# Antibody Fv variants against a putative bacterial transcriptional regulator

## The starting interface

The starting design is an antibody Fv of 223 residues that sits across two helices and their connecting loop on the target, a putative transcriptional regulator from bacteria.

Target sequence: MNQSRRAILLALGNLVKKRRTELGISQEELGFRANLDRTYISGIERGVRNPSLTALVSLAKGLSLTVSTLLNGLEVEVDEIE

Starting design: VH: QVQLQESGPGLVKPSETLSLTCTVSGFSISDYDWHWVRQAPGKGLEWLGVINTEGETSYNTPFTSRLTISVDTSKNQFSLKLSSVTAADTAVYYCARFLKSAFDHWGQGTLVTVSS VL: EIVLTQSPDFQSVTPKEKVTITCRASQSVLNWLHWYQQKPDQSPKLLIKHATTLESGIPSRFSGSGSGTDFTLTINSLEAEDAATYYCQQTLLGPFTFGQGTKLEIK

In silico complex, binder last:
């Protein structure tokens, strides 16, 4: 249970970091675009924060994505971690 | 009170590596994203790349194989190395701070000439 | 890569006149477009950020408008010190790109 939750959060973090680096922006800049603190972004990317649905919507906007596009491939990314 | 200052050799021979350092004063280098931009004589501005607060780098497509940007937090400096230079790399090189989607502080620029 | 095309490339203007410079993006950059001024032998200076927001310390005769693909920098009542080259820049996504520049000279 806890290990499965950890894998999901790490997978989300990997997807966020991948898109952010594709855009060529920092965590600080993403925080600015998403109206989220840089430390919250860092926590998401490190897999230590479980963002709410509304935070995911804000994050996706900051990444210039829909939520569905952001989360596309989450299950595959979880498999790669495990 | 924030100042950025580029330093390095003004003349570099073809095929060698151009190496520049930007010294930052007035705040900690680890808190911001740092970019290099250049301008060939009589030409426009060209973005080269960035090193961010996480130490990650991103380079403009033509430079991905030749460009290295790095940071030295103990000296509050970041650096540019551009390998295998030609006369086309002759330009004024600027370091700049990126904050809230814009370049709000620029160094004074340093001319680097690539010539035999 | 997002290409920014400015117009005109060059304009010779009389002091006190209104000057308009345009920037067109090859695809939408939303409002992540900024304007810089570069005087001869100087580094660029940020004038307008996020298409419309005047940077602190910049004279109010400068203004920006537009969103998406079409942007305008306006100088109301040009001053002699405004002779410079002006660049637009997008920062929506890397690689970040600049327009080719618009050079303003005083008649």
């Amino acid at each position: 249970m806890n290990q499965s939750r950890r894998a999901i959060l790490l997978a989300l973090g990997n997807l966020v970091k991948k898109r952010r680096t594709e855009l060529g922006i920092s965590q600080e800049e993403l925080g600015f675009r998403a109206n989220l603190d840089r430390t919250y972004i860092s926590g998401i990317e490190r897999g230590v924060r479980n963002p709410s649905l509304t935070a995911l919507v804000s994050l996706a906007k900051g990444l210039s994505l829909t939520v569905s596009t952001l989360l596309n491939g989450l299950e595959v990314e979880v498999d790669e971690i495990e | 009170q924030v100042q950025l200052q580029e330093s390095g050799p003004g003349l570099v021979k073809p095929s060698e590596t151009l190496s520049l350092t930007c010294t930052v004063s007035g705040f900690s280098i680890s808190d911001y994203d740092w970019h290099w931009v250049r301008q060939a004589p009589g030409k426009g501005l060209e973005w080269l790349g960035v090193i961010n607060t996480e130490g990650e780098t991103s380079y403009n497509t033509p430079f991905t194989s030749r460009l290295t940007i790095s940071v030295d937090t103990s000296k509050n400096q970041f650096s540019l190395k551009l390998s295998s230079v030609t006369a086309a790399d002759t330009a004024v090189y600027y370091c700049a701070r990126f904050l809230k989607s814009a370049f709000d502080h620029w160094g004074q620029g340093t001319l680097v000439t690539v010539s035999s | 890569e997002i290409v920014l095309t400015q117009s005109p490339d060059f304009q010779s203007v009389t002091p006190k006149e209104k000057v308009t410079i345009t920037c067109r993006a090859s695809q939408s950059v939303l409002n992540w477009l900024h304007w810089y001024q570069q005087k001869p032998d100087q580094s660029p200076k940020l004038l307008i950020k996020h298409a419309t927001t005047l940077e602190s310390g910049i004279p109010s005769r400068f203004s920006g408008s537009g969103s998406g693909t079409d942007f305008t920098l306006t100088i109301n009542s040009l001053e002699a010190e405004d002779a410079a080259t002006y660049y637009c820049q997008q920062t929506l996504l890397g690689p970040f790109t600049f327009g080719q520049g618009t050079k303003l000279e005083i008649k």

All structures and binding effects described here are computed, not measured. Residues are numbered sequentially along each chain rather than by an antibody scheme. Binder residues carry the label VH or VL, and all others belong to the target.

VH covers the connecting loop and the helical residues on either side. VH Asp33 in CDR-H1 hydrogen bonds to target Ser26, and VH Asn52 in CDR-H2 rests against the same serine. VH Glu54 lies against Gln27 and forms a salt bridge with Arg38, while VH Glu56 pairs with Lys17 and Arg20. In CDR-H3, VH Phe98 contacts Glu29, VH Lys100 contacts Phe32, and VH Ser101 hydrogen bonds to Glu29 through both backbone and side chain.

On the light chain, VL Trp32 lies against target Phe32 and Arg33, and VL His50 also meets Phe32. The backbones of VL Thr91 and VL Leu92 hydrogen bond to Arg33. VL Leu93 touches target Leu23, which shares a main-chain hydrogen bond with VL Gly94.

Each variant is compared with the baseline, the best design up to that point.

## The contacts at target Gln27 and Leu23

The VH Glu54 to Gln variant is predicted to bind the target better than the starting design. The salt bridge to Arg38 is lost, but glutamine stays against Gln27 and adds a hydrogen bond to its backbone. An amide can donate a hydrogen bond where a carboxylate cannot, and here that may be worth more than the ion pair. The substitution is carried forward.

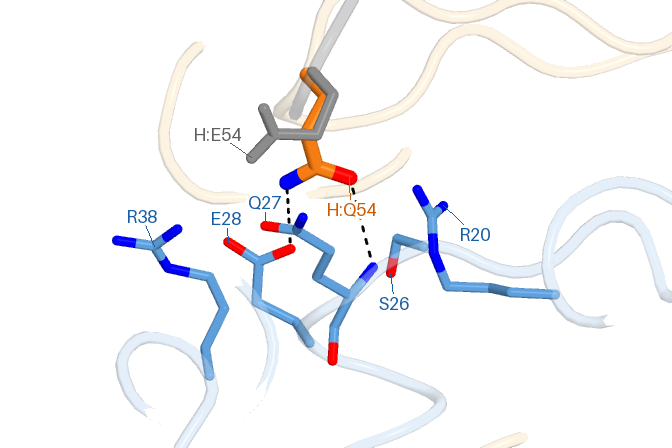
VH Glu54 to Gln, with the old side chain in gray, the new one in orange, and target residues including Gln27, Glu28 and Arg38 in blue. The close-ups each come from a single predicted structure, whose polar contacts are dashed; the text counts only contacts that most of the models share.

VL Leu93 to Glu greatly improves predicted binding. Both side chains lie against target Leu23 and no new interaction appears, so the contacts do not explain the gain. They do show that glutamate, which has a short aliphatic stem, can preserve a contact made by leucine. VL Glu93 joins VH Gln54 in the baseline.

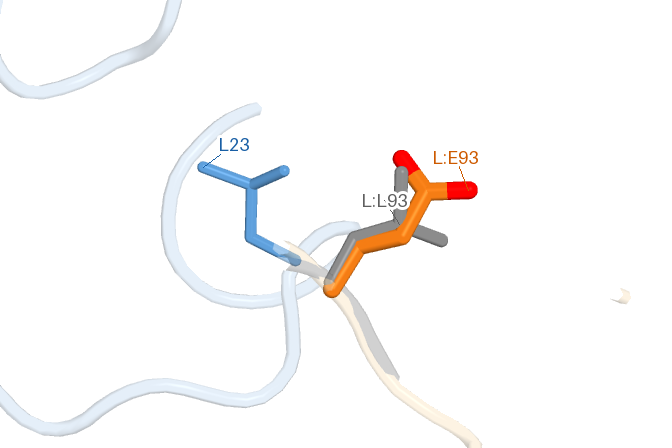
VL Leu93 to Glu, shown with target Leu23.

## CDR-H1 and CDR-H2 around target Ser26

With VH Asn52 to Gly in place, the modelled binder appears to underperform the baseline by a wide margin. Asparagine sits against Ser26, whereas glycine only grazes it. VH Gln54 also loses its hold on Gln27, along with a hydrogen bond that it makes to Glu28 in this baseline. VH Glu56 picks up contacts with Ser26 and the Gln27 backbone, evidently without compensating. The asparagine probably helps to position the rest of CDR-H2, and it is retained.

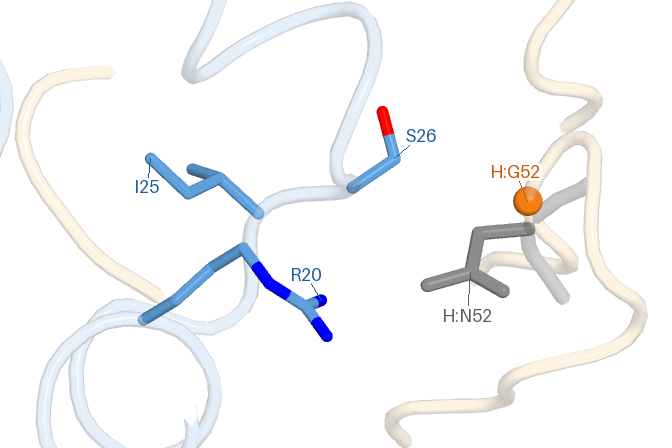
VH Asn52 to Gly, shown with target Arg20, Ile25 and Ser26.

Introducing VH Asp33 to Glu lowers the binder's predicted affinity for the target. The hydrogen bond to Ser26 survives, and the aspartate's close approach to the like-charged Glu28 is relieved, but VH Gln54 loses its hydrogen bond to Glu28. One reading is that the extra methylene reaches Ser26 only by disturbing nearby polar contacts. The baseline keeps aspartate.

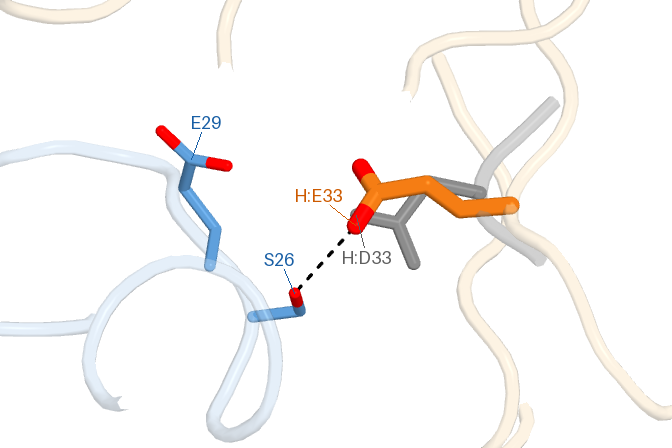
VH Asp33 to Glu, beside target Ser26 and Glu29.

Carrying VH Glu56 to Trp, the binder is impaired in computed binding relative to the baseline. The glutamate's salt bridge, which in this baseline is to Arg20 alone, gives way to an indole lying along Gly24, Ile25 and Ser26. VH Asn52 gains contact and a hydrogen bond with Glu28, while VH Gln54 lets go of both Gln27 and Glu28. Covering more of the target loop seems a poor exchange for these polar interactions, and the variant is set aside.

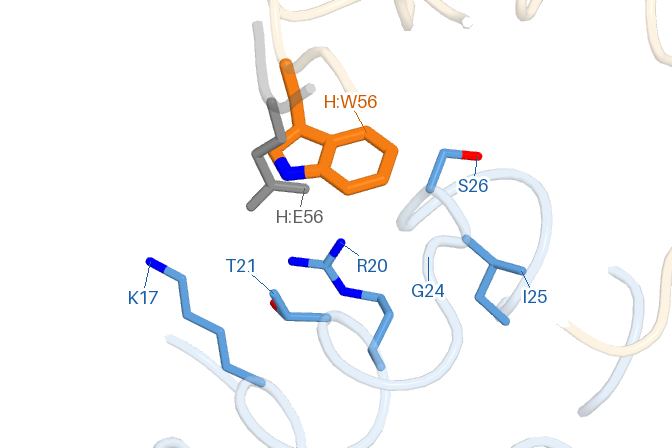
VH Glu56 to Trp, with target residues including Arg20, Gly24, Ile25 and Ser26.

Predicted affinity following VH Gln54 to Asp turns out lower. Glutamine hydrogen bonds to the Gln27 backbone and to Glu28, whereas aspartate manages only a glancing contact with Arg20. The adjacent VH Thr53 also loses its contact and hydrogen bond with Glu28. Both acids tried at VH position 54 rank below glutamine, which suggests that a neutral hydrogen bond donor suits a site so near an acidic target residue. Glutamine stays.

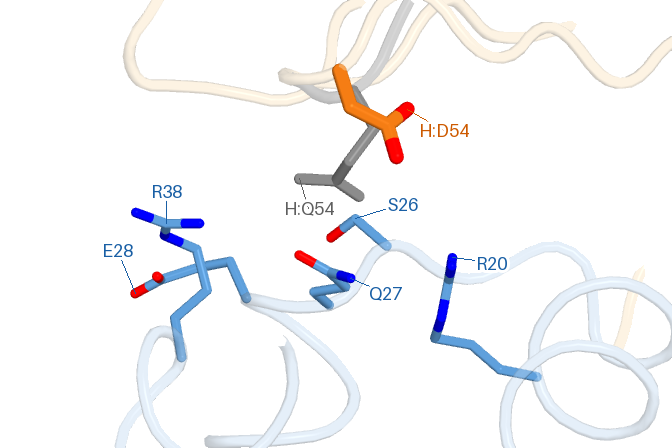
VH Gln54 to Asp, with target residues including Arg20, Gln27 and Glu28.

## VL around target Arg33

The VL Trp32 to Tyr variant is expected to bind the target better than the baseline. Tryptophan touches both Phe32 and Arg33, and tyrosine keeps only Arg33. The contacts of VH Thr53 and VH Gln54 with Glu28 disappear as well, so the gain is not evident from the contacts. The smaller ring may fit the arginine more comfortably, and the Glu28 bonds are apparently dispensable, which cautions against blaming earlier losses on them alone. VL Tyr32 enters the baseline alongside VH Gln54 and VL Glu93.

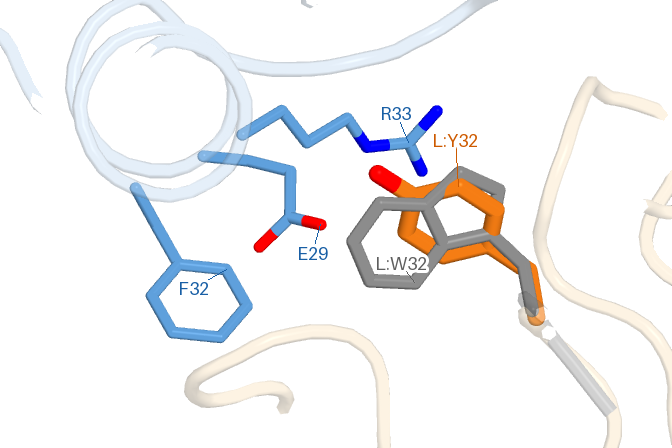
VL Trp32 to Tyr, shown with target Glu29, Phe32 and Arg33.

VL Leu92 to Asp sharply weakens predicted binding. The backbone hydrogen bond to Arg33 is present with either residue, leaving the drop unexplained by target contacts. Aspartate forms no salt bridge with the arginine, so it may pay a desolvation cost for no return, or the leucine may support the shape of CDR-L3. Leucine is retained.

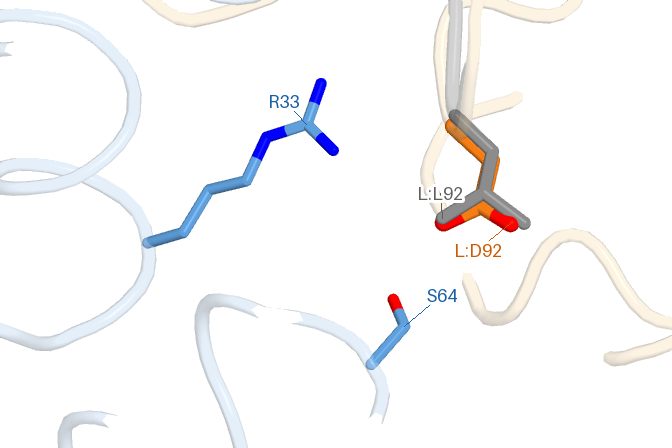
VL Leu92 to Asp, beside target Arg33 and Ser64.

## CDR-H2 between target Arg20 and Glu28

With VH Glu56 to Asp in place, the binder is predicted to fall short of the baseline. The charge is conserved, yet the salt bridge to Arg20 is gone and aspartate finds no lasting partner on the target. A side chain shorter by one methylene probably cannot bring its carboxylate within reach. The substitution is not kept.

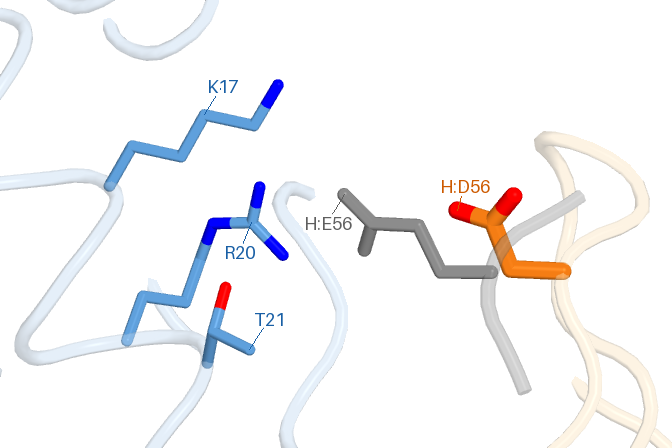
VH Glu56 to Asp, shown with target Lys17, Arg20 and Thr21.

Introducing VH Glu56 to Ile lowers computed affinity substantially. Isoleucine gives up the Arg20 salt bridge without making a stable contact of its own, and VH Gln54 loses its hydrogen bond to the Gln27 backbone. Tryptophan, aspartate and isoleucine all forfeit the same ion pair and all rank below glutamate, suggesting that this position needs both negative charge and length. Glutamate remains in the baseline.

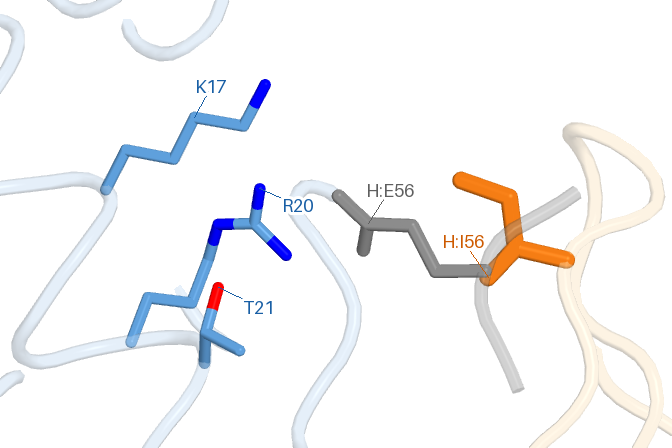
VH Glu56 to Ile, shown with target Lys17, Arg20 and Thr21.

Carrying VH Thr53 to Leu, the binder is essentially unchanged in predicted binding. In this baseline threonine only brushes Ser26. Leucine reaches Glu28, and VH Gln54 regains its hydrogen bond to that residue, but the carboxylates of VH Asp33 and target Glu28 also come close together. The added contacts and the repulsion may cancel, or Glu28 may simply contribute little. Threonine is kept.

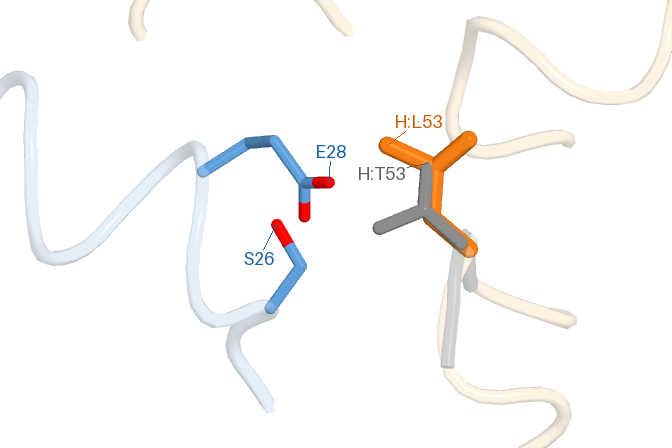
VH Thr53 to Leu, beside target Ser26 and Glu28.

## The contacts at target Phe32 and Gly24

Modelled affinity following VL His50 to Met turns out about the same. Histidine lies against Phe32, while methionine has no persistent contact with the target. Together with the tyrosine at VL position 32, which also gives up Phe32, this suggests that light-chain contact with that ring matters little. The baseline keeps histidine.

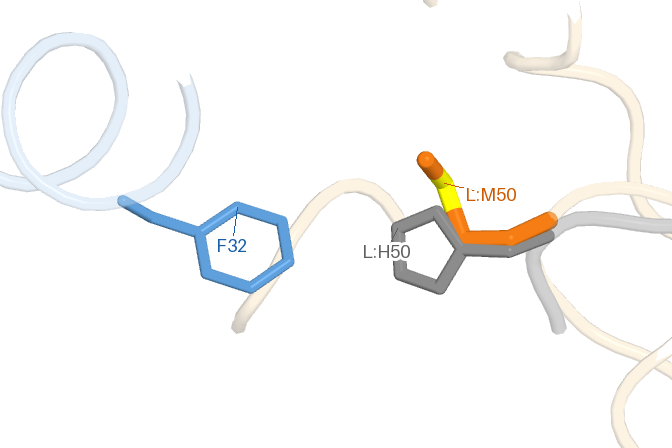
VL His50 to Met, shown with target Phe32.

The VL Gly94 to Met variant is predicted to bind the target worse. The main-chain hydrogen bond with Leu23 persists and the new side chain adds contact with Gly24, so no lost interaction accounts for the result. Glycine allows backbone angles and close approaches that are costly for other residues, and CDR-L3 may rely on that freedom here. Glycine stays.

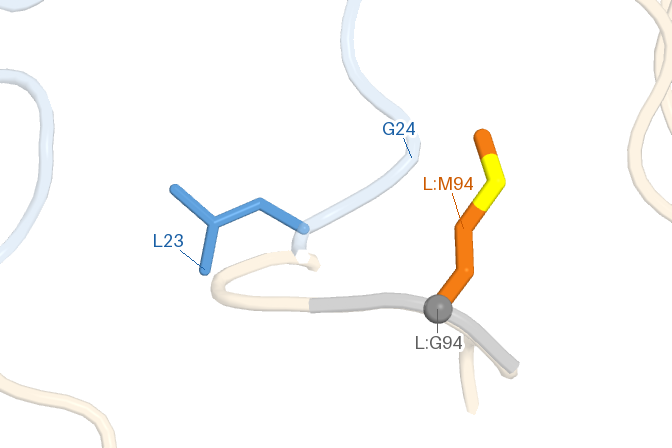
VL Gly94 to Met, beside target Leu23 and Gly24.

VH Ser58 to Leu has no appreciable effect on computed binding. The serine's marginal touch on Gly24 becomes a fuller contact, and VH Thr53 and VH Gln54 recover their hydrogen bonds to Glu28. Once again, extra contact with Gly24 or Glu28 brings no predicted benefit, and the substitution is not carried forward.

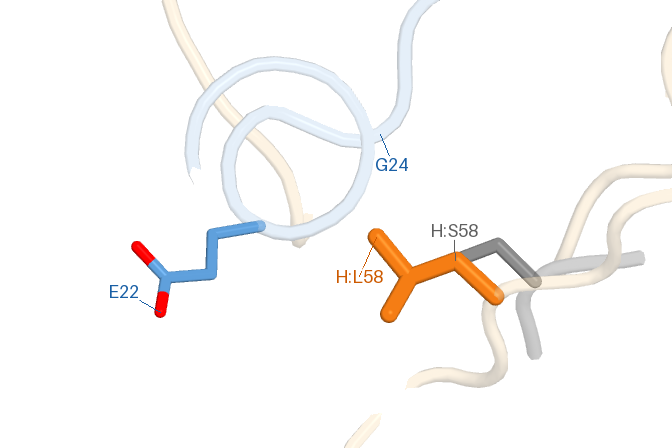
VH Ser58 to Leu, shown with target Glu22 and Gly24.

## CDR-H1 and CDR-H3 at target Ser26 and Glu29

With VH Asp33 to Met in place, the binder appears to fall far below the baseline in predicted affinity. Methionine touches Ser26 but does not replace the aspartate's hydrogen bond to it. VH Gln54 also loses its bond to the Gln27 backbone, although VH Thr53 gains contact and a hydrogen bond with Glu28. Glutamate at this position keeps the Ser26 bond and costs less against its own baseline, so the site seems to need a hydrogen bond acceptor, preferably a short one. Aspartate is retained.

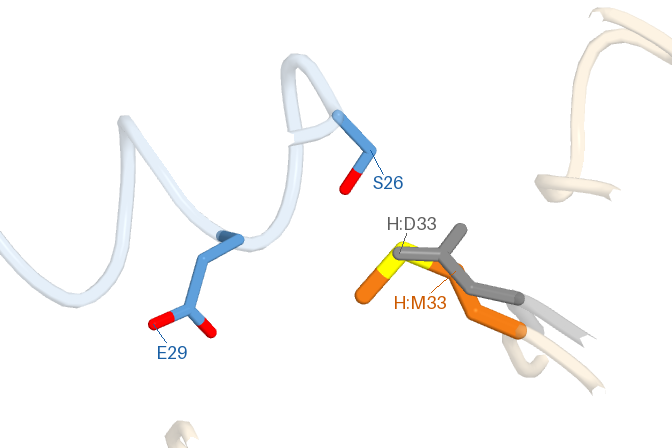
VH Asp33 to Met, beside target Ser26 and Glu29.

Introducing VH Ser101 to Trp greatly lowers expected affinity. Tryptophan spreads over Ile25, Glu29 and Arg33, and the hydrogen bond from the binder backbone to Glu29 remains. The serine hydroxyl's bond to the Glu29 side chain, however, is replaced by one to that residue's backbone. Elsewhere, VH Asp33 gains a bond to the Ser26 backbone and VH Thr53 engages Glu28. Since the design ranks so much lower despite these additions, the indole may crowd the interface while depriving the Glu29 carboxylate of a partner. Serine stays.

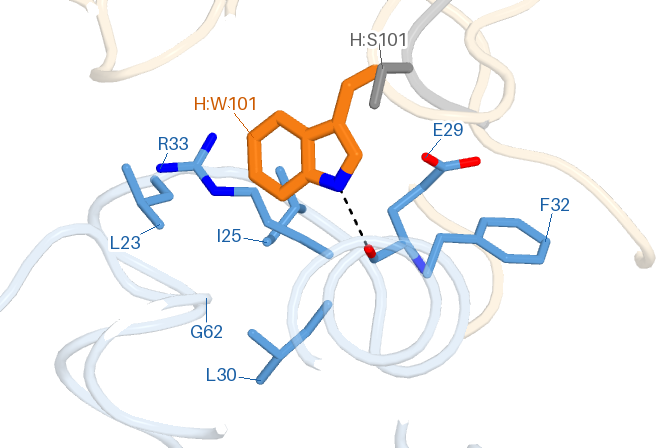
VH Ser101 to Trp, with target residues including Ile25, Glu29, Phe32 and Arg33.

## CDR-L1 near target Ser64

Carrying VL Leu30 to Ala, the binder is about level with the baseline in predicted binding. Leucine only skims Ser64, and alanine makes no consistent contact with the target. This fits a position at the rim of the interface, where trimming the side chain removes little. The baseline is unchanged.

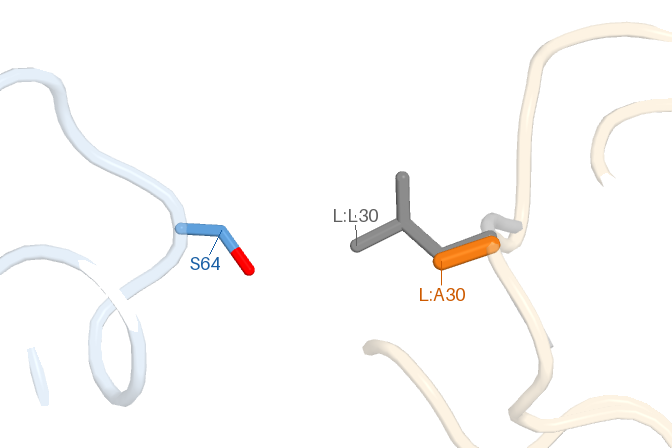
VL Leu30 to Ala, shown with target Ser64.

## The interface as a whole

The best design combines VH Glu54 to Gln, VL Leu93 to Glu and VL Trp32 to Tyr. It is predicted to bind far better than the starting design, and its interface is modelled with confidence.

Final design: VH: QVQLQESGPGLVKPSETLSLTCTVSGFSISDYDWHWVRQAPGKGLEWLGVINTQGETSYNTPFTSRLTISVDTSKNQFSLKLSSVTAADTAVYYCARFLKSAFDHWGQGTLVTVSS VL: EIVLTQSPDFQSVTPKEKVTITCRASQSVLNYLHWYQQKPDQSPKLLIKHATTLESGIPSRFSGSGSGTDFTLTINSLEAEDAATYYCQQTLEGPFTFGQGTKLEIK

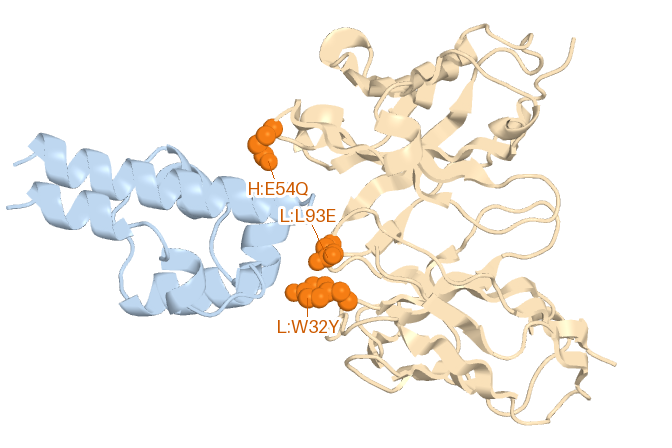
The whole final complex, with the target in pale blue, the binder in pale orange, and the side chains that differ from the start as orange spheres.

The predictions favor a binder that meets the target from Arg20 to Glu29 with polar side chains of well-matched length. On VH, that means a short acceptor (VH Asp33) and a small amide (VH Asn52) at Ser26, a neutral donor (VH Gln54) at the Gln27 backbone, a long acid (VH Glu56) at Arg20, and a small hydroxyl (VH Ser101) at Glu29. VH Phe98, VH Lys100 and VL Thr91 also contact the target, but no variant tests them.

On VL, the predictions favor tyrosine over tryptophan at position 32, against target Arg33. In CDR-L3, whose backbone bonds to target Arg33 and Leu23, they favor VL Leu92, VL Glu93 and VL Gly94. Placement matters in this loop: glutamate at VL position 93 brings a large predicted gain and aspartate at VL position 92 a large loss, although the contacts explain neither. VH Thr53, VH Ser58, VL Leu30 and VL His50 each tolerate the one replacement tried.

The changes to avoid, by these predictions, are trading the polar contacts at target Arg20, Ser26 and Glu29 for hydrophobic bulk, altering the length of the acids at VH positions 33 and 56, and putting an acid at VH position 54 or aspartate at VL position 92. Removing the side chain of VH Asn52 or adding a large one at VL Gly94 is also disfavored. On this surface, well-placed polar groups are expected to do more for binding than additional packing.